Antibody variants against a MoaD/ThiS family protein

The target was a MoaD/ThiS family protein from Thermoplasmata: MKIKFYGKLREMFGEELEIEDEIESIEELANFLMKKDARIKNLKEHLIFSRENKQISLKEKIVKGDEISVFLPPTGG

The starting antibody Fv, numbered sequentially along each chain, was: VH: QVQLQESGPGLVKPSQTLSLTCSFSGFSLDDVYVEVGWIRQPSGKGLEWLAHIISNDEKYYNPSLKSRLTISKDTSKNQVSLKITSVTAADTAVYFCARLDRRDNKFDSWGQGTLVTVSS VL: DIQMTQSTSSLSASVGDRVTITCRASQSVEKYLNWYQQKPGKAVKLLIYWASDLASGVPSRFSGSGSGTDYTLTISSLQQEDFATYFCQQYDSLPLTFGQGTKLEIK

The two are predicted to dock like this:
Amino acid sequence: MKIKFYGKLREMFGEELEIEDEIESIEELANFLMKKDARIKNLKEHLIFSRENKQISLKEKIVKGDEISVFLPPTGG
Amino acid sequence: QVQLQESGPGLVKPSQTLSLTCSFSGFSLDDVYVEVGWIRQPSGKGLEWLAHIISNDEKYYNPSLKSRLTISKDTSKNQVSLKITSVTAADTAVYFCARLDRRDNKFDSWGQGTLVTVSS
Amino acid sequence: DIQMTQSTSSLSASVGDRVTITCRASQSVEKYLNWYQQKPGKAVKLLIYWASDLASGVPSRFSGSGSGTDYTLTISSLQQEDFATYFCQQYDSLPLTFGQGTKLEIK
């Protein structure tokens, strides 16, 4: 699977990351990213995940070959 | 190609409600990445963000004007509207609508702007 | 609210000059900063996002730099079409805020 990152997340993970591990849900992906960079723990509730221009939830399943985008909204004022 | 165009009344009397419409083409508010927002510019002054609306109907307002602002959308018509109540001369400005890319919160396409003058 | 200050409201330069426009945030915006170009009667144009990333179709003579509270837009060799007003905008937090603008006049 391939992950694309935006904003601050690009400094943590680069513009994209290719994962060959068996990750089967967005929640598992979020946990994987948190292991890669501990700062994700404080950002996790604000992360937006999307596939094919649709926002997807933590319980959505991931299939082989998926491309997932991850981004953060600005903090609420 | 992305295009946005503002329409408004041109002249509004003090204490009335200012109504603006943004008509756009080349994108849809069903796209999770794309929002429409309103920015204004008083003559010879800087830009002030007013509001934006996202595909799930969540709305964000500048707190300094929040009590006077209402943003809404009509996805089937590709339109976003803004209302400002109880206008004063301080609301005289050019009003822009712009496409906001949610991923980097950048206004990547703007309308030409429409002048609104508040005068008796 | 994060205030964005462009200390210079107007500056004059000649075609071919290197021009630098500055923008200061009242607190760190962690490179969540965009630059825009505005010409009279024309749509505002995005130039730079993420402090230094060039937007699609923008000439390479434009560049952005900075971190924390201090950011700059540089035009390496000023062209006649660069006569415009330039704004910075932060997106670290809501409300989204803009600098008051720097008008670049070609002498």

All structures and binding changes described here were predicted by a computational model, not measured.

1. Mutating heavy arginine 102 to tryptophan greatly reduced predicted binding. The arginine had rested against target Phe71, whereas the candidate could not be placed reliably on the target, leaving its contacts unknown. A rigid indole may fit poorly where a flexible chain had lain. The starting design remained the incumbent.

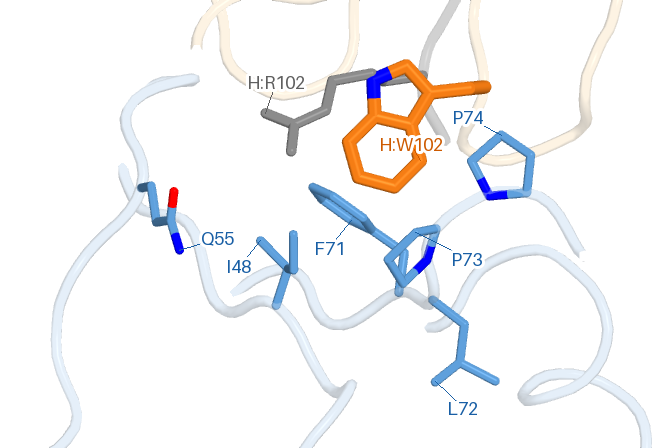
Heavy arginine 102 (gray) to tryptophan (orange), with target residues including Phe71 and Pro73 in blue. These views use one predicted model apiece and draw its polar contacts as dashes; the text counts only contacts that most of the models share.

2. Heavy asparagine 105 to glutamine, together with light proline 95 to arginine, left predicted affinity about the same. The longer amide still lay against target Pro74, and neither residue at light 95 made steady contact with the target. Nearby contacts with target Thr75 were rearranged, and the mutations were not kept.

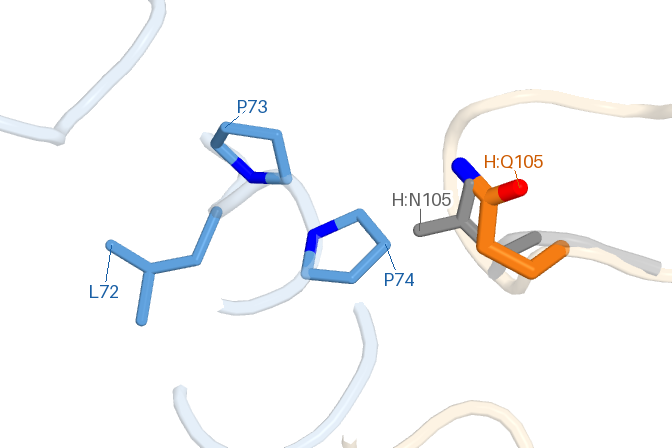
Heavy asparagine 105 to glutamine, beside target Leu72, Pro73 and Pro74.

3. With heavy tyrosine 33 to asparagine and light lysine 31 to aspartate, predicted binding was essentially unchanged. Heavy Asn33 gave up the ring's packing but hydrogen-bonded to target Ser50 and Asn53. At light 31, a salt bridge to target Glu11 became a meeting of like charges. Gains may have offset losses, and the incumbent stayed.

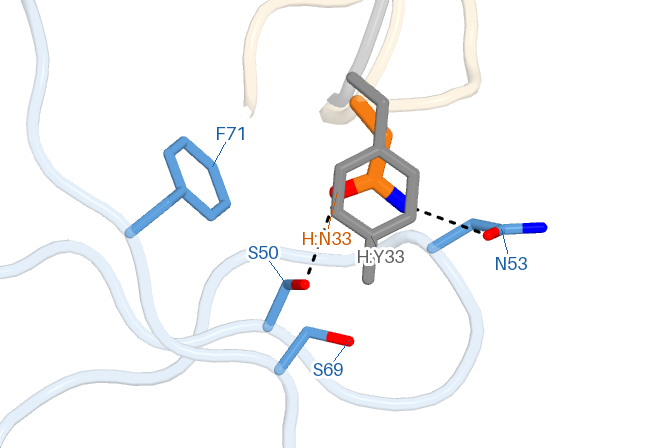
Heavy tyrosine 33 to asparagine, with target Ser50, Asn53, Ser69 and Phe71.

4. Heavy tyrosine 33 to glutamate plus heavy arginine 103 to methionine gave a candidate far less likely to bind, by the model. Both original residues had touched target Phe71, and the arginine also met target Tyr6. No dependable complex emerged, so disruption of this aromatic patch was only a possible cause.

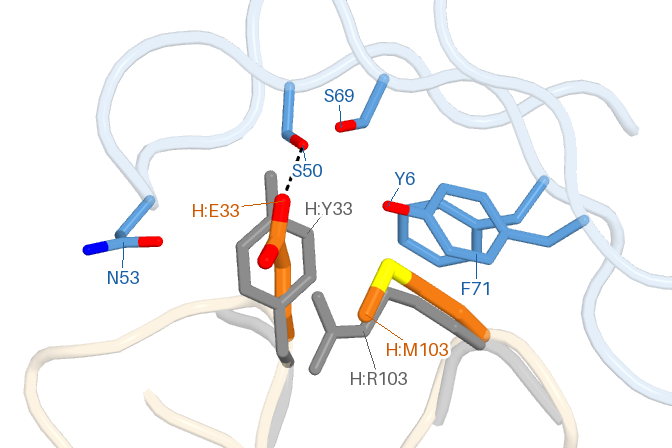
Heavy tyrosine 33 to glutamate and arginine 103 to methionine, near target Tyr6, Ser50 and Phe71.

5. When light glutamate 30 to arginine was paired with light tyrosine 91 to aspartate, predicted affinity decreased. The glutamate had formed a salt bridge with target Lys8, while the tyrosine only grazed target Pro74. Charge repulsion was a plausible cause, but the candidate's placement was uncertain and neither mutation was tested alone.

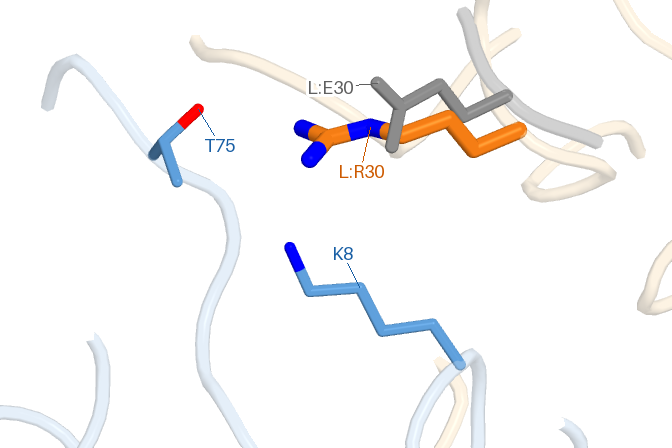
Light glutamate 30 to arginine, with target Lys8 and Thr75.

6. The candidate carrying light tyrosine 32 to glutamate and light tyrosine 91 to serine was predicted to bind much more tightly. Light Tyr32 had lain against target Gly7 and Lys8, yet both new residues scarcely reached the target. The gains came elsewhere: heavy Asn105 hydrogen-bonded to the backbone of target Leu72, light Asp92 formed a salt bridge with target Lys8, and light Leu96 met target Pro74. Removing two rings may have let the loops settle closer. This candidate became the incumbent.

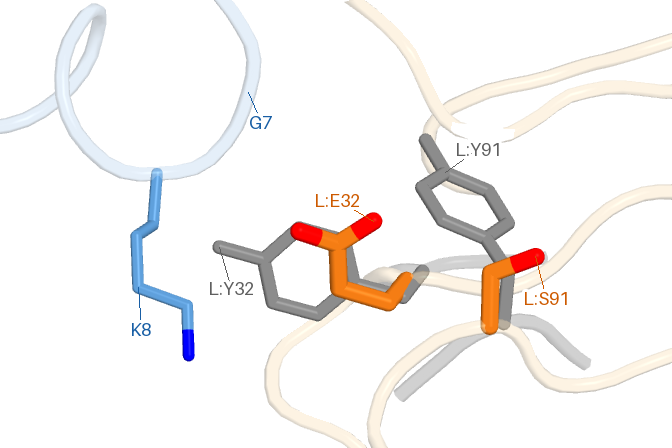
Light tyrosine 32 to glutamate and tyrosine 91 to serine, with target Gly7 and Lys8.

7. Heavy arginine 102 to tyrosine sharply decreased predicted affinity. The ring contacted target Pro73 instead of Phe71, heavy Tyr33 lost its hold on target Ser50, and light Asp92 lost a backbone hydrogen bond to target Thr75. Two aromatic replacements had now fared badly, suggesting that the site suited arginine's shape or charge.

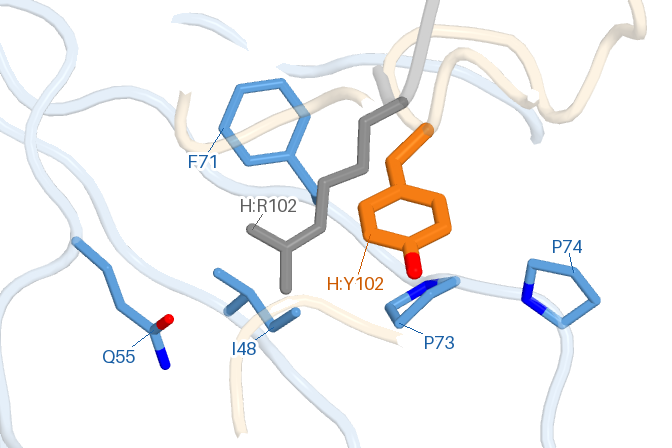
Heavy arginine 102 to tyrosine, near target Ile48, Phe71 and Pro73.

8. Light leucine 94 to phenylalanine improved predicted binding. Both residues lay against target Pro74, Gly76 and Gly77 and shared a backbone hydrogen bond with target Thr75. Glycines leave the backbone exposed, and a flat ring may have covered it better. The mutation was carried forward, although light Asp92 lost its salt bridge to target Lys8.

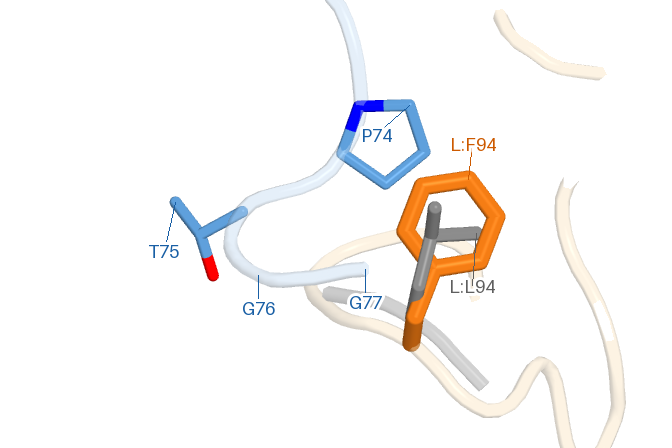
Light leucine 94 to phenylalanine, along target Pro74 through Gly77.

9. Heavy asparagine 105 to serine and light aspartate 92 to lysine produced a candidate predicted to bind more weakly. The serine still touched target Pro74 but lacked the hydrogen bond to target Leu72. The lysine kept its backbone bonds to target Thr75 while bringing positive charge near target Lys8. Either change could have been responsible.

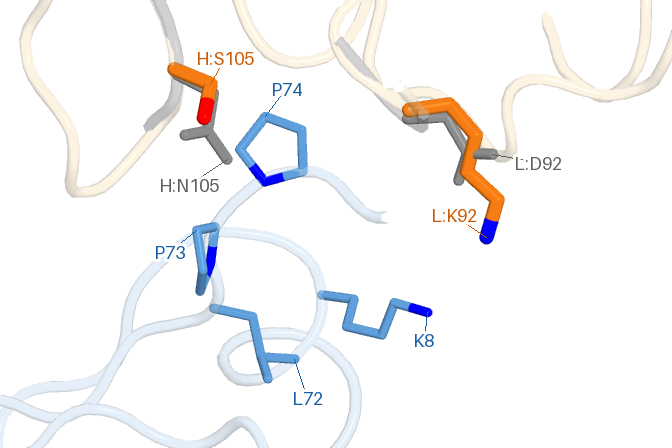
Light aspartate 92 to lysine and heavy asparagine 105 to serine, near target Lys8, Leu72 and Pro74.

10. After mutation of heavy arginine 103 to threonine, predicted affinity fell. Threonine still contacted target Tyr6 and Phe71, and polar contacts were even gained elsewhere, so the contacts did not explain the decrease.

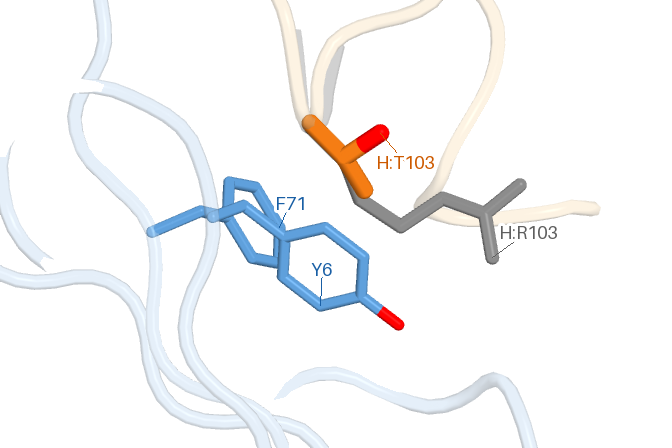
Heavy arginine 103 to threonine, beside target Tyr6 and Phe71.

11. Heavy tyrosine 33 to methionine with heavy aspartate 104 to threonine made little difference to predicted binding. Methionine lost the hydrogen bond to target Ser50 but preserved packing against target Ser50, Asn53 and Phe71, suggesting that the hydroxyl was dispensable. Heavy 104 made only marginal contact either way. The incumbent was retained.

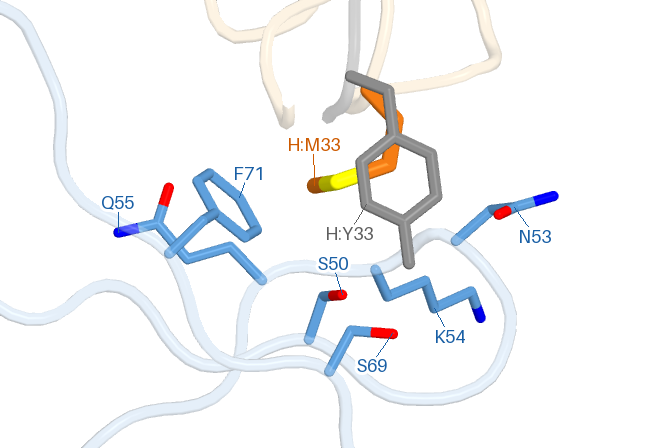
Heavy tyrosine 33 to methionine, near target Ser50, Asn53 and Phe71.

12. Combining heavy aspartate 31 to glutamine with heavy asparagine 105 to phenylalanine strongly reduced predicted binding. The glutamine lost a hydrogen bond to target Asn53. The phenylalanine met target Pro73 and Pro74, but its ring could not hydrogen-bond to target Leu72. Light Asp92 and Leu96 also lost contacts with that target loop, perhaps through crowding, although the two mutations' effects could not be separated.

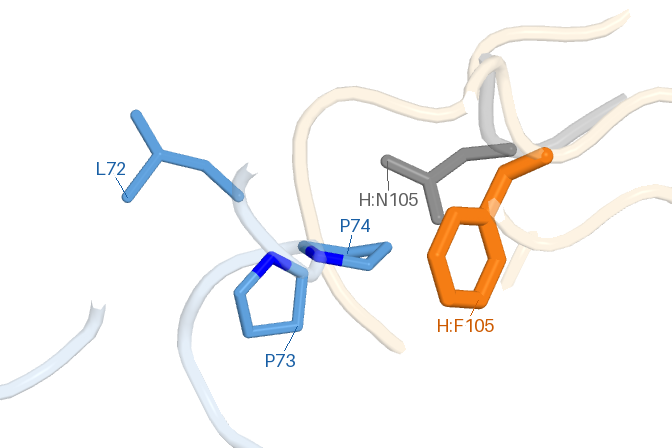
Heavy asparagine 105 to phenylalanine, with target Leu72, Pro73 and Pro74.

13. Heavy aspartate 104 to asparagine left predicted affinity roughly level. The aspartate had only brushed target Tyr6, Gly7 and Arg10, and the asparagine brushed the first two. The charge apparently contributed little in this incumbent, which stayed in place.

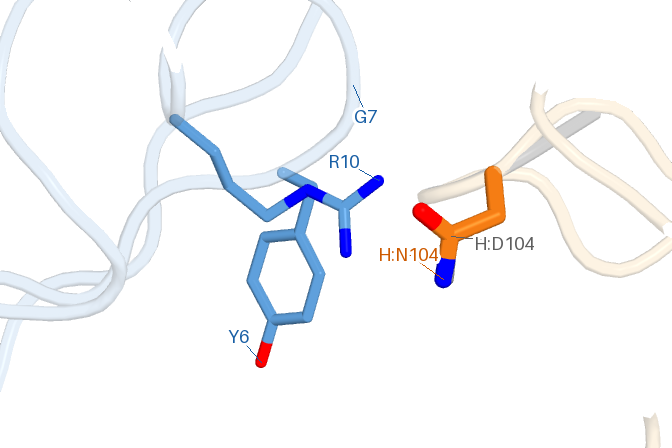
Heavy aspartate 104 to asparagine, near target Tyr6, Gly7 and Arg10.

14. On mutating light aspartate 92 to serine, predicted binding hardly changed. Both residues held target Thr75 through backbone hydrogen bonds, which need no particular side chain. That probably explained the tolerance, and the aspartate was kept.

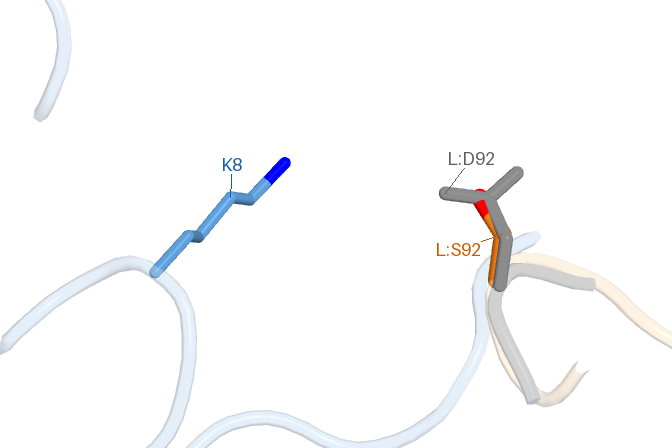
Light aspartate 92 to serine, with target Lys8.

15. Heavy aspartate 31 to tyrosine and light leucine 96 to phenylalanine made the antibody less likely to bind, by the model. The tyrosine traded a hydrogen bond to target Asn53 for packing, and the phenylalanine still met target Pro74. Heavy Arg103 and Asp104 gained polar contacts, but heavy Tyr33 parted from target Ser50 and heavy Asn105 from target Leu72. The added bulk may have shifted the interface.

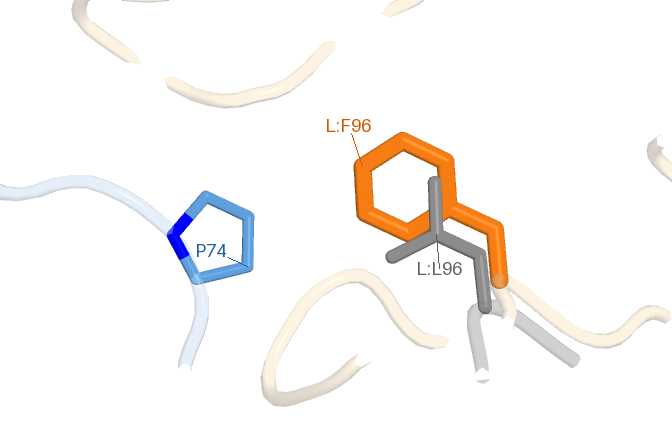
Light leucine 96 to phenylalanine, beside target Pro74.

16. With heavy glutamate 35 to alanine and light tryptophan 50 to serine, predicted affinity increased. The tryptophan had spanned target Gly7, Lys8, Arg10 and Glu11, whereas the serine hydrogen-bonded to target Arg10. Heavy Asp104 gained a salt bridge to that arginine and a hydrogen bond to the backbone of target Gly7. Heavy 35 had no lasting target contact but could have acted indirectly, so the credit belonged to the pair. Both mutations entered the incumbent.

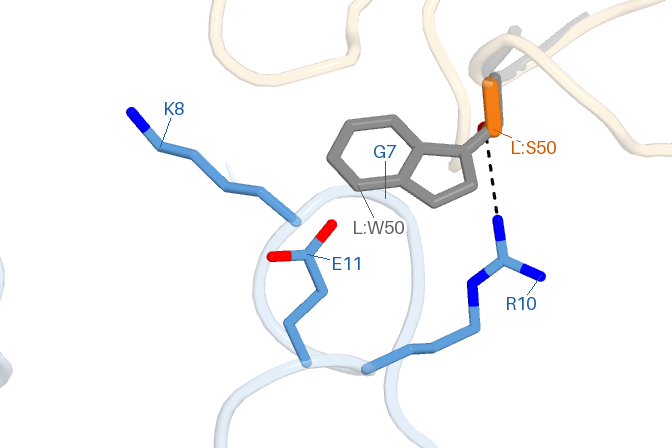
Light tryptophan 50 to serine, with target Gly7, Lys8, Arg10 and Glu11.

17. Light glutamate 30 to aspartate plus light phenylalanine 94 to tyrosine left predicted binding much as it was. The shorter acid kept the salt bridge to target Lys8, and the new ring still covered target Pro74, Gly76 and Gly77. These conservative mutations appeared to preserve the relevant chemistry, and neither was adopted.

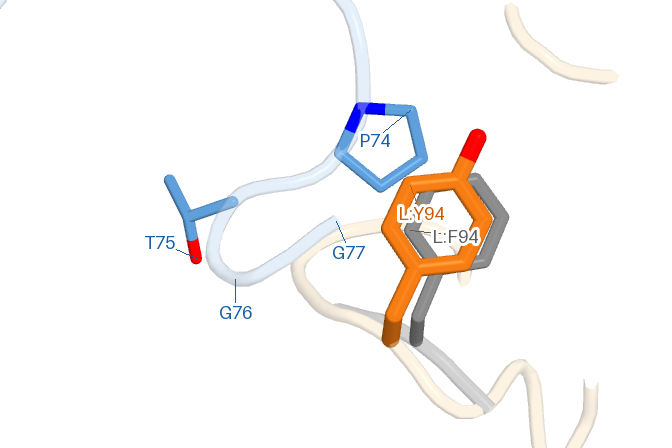
Light phenylalanine 94 to tyrosine, along target Pro74 through Gly77.

Candidate 16 was the best overall and was predicted to bind far more tightly than the start. It carried heavy Ala35 and light Glu32, Ser50, Ser91 and Phe94: VH: QVQLQESGPGLVKPSQTLSLTCSFSGFSLDDVYVAVGWIRQPSGKGLEWLAHIISNDEKYYNPSLKSRLTISKDTSKNQVSLKITSVTAADTAVYFCARLDRRDNKFDSWGQGTLVTVSS VL: DIQMTQSTSSLSASVGDRVTITCRASQSVEKELNWYQQKPGKAVKLLIYSASDLASGVPSRFSGSGSGTDYTLTISSLQQEDFATYFCQQSDSFPLTFGQGTKLEIK

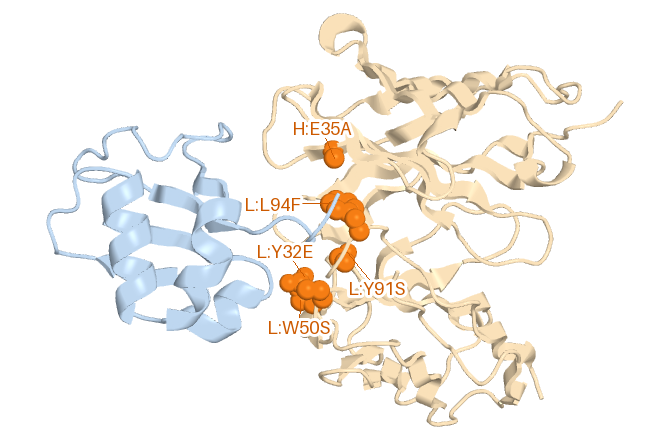
The final complex, with the target pale blue, the antibody pale orange and side chains differing from the start as orange spheres.

In the heavy chain, the predictions favored long, flexible arginines at 102 and 103 against the target's Phe71 and Tyr6 patch. They disfavored aromatic rings at 102 and threonine at 103. Heavy Asp31, Val32 and Tyr33 held the region around target Asn53, with some latitude at 33. An amide suited heavy 105, beside target Leu72 and Pro74, although serine and phenylalanine were tested there only alongside other mutations.

In the light chain, the predictions favored an aromatic ring at 94 over the target's glycine-rich tail, with backbone hydrogen bonds from 92 and 94 to target Thr75. Light Glu30, Lys31 and Asp53 complemented the charges of target Lys8, Glu11 and Arg10, respectively, though one candidate tolerated reversal at 31. Judging from paired mutations, smaller polar residues were preferable to rings at light 32, 50 and 91, while positive charge at light 30 or 92, near target Lys8, was best avoided.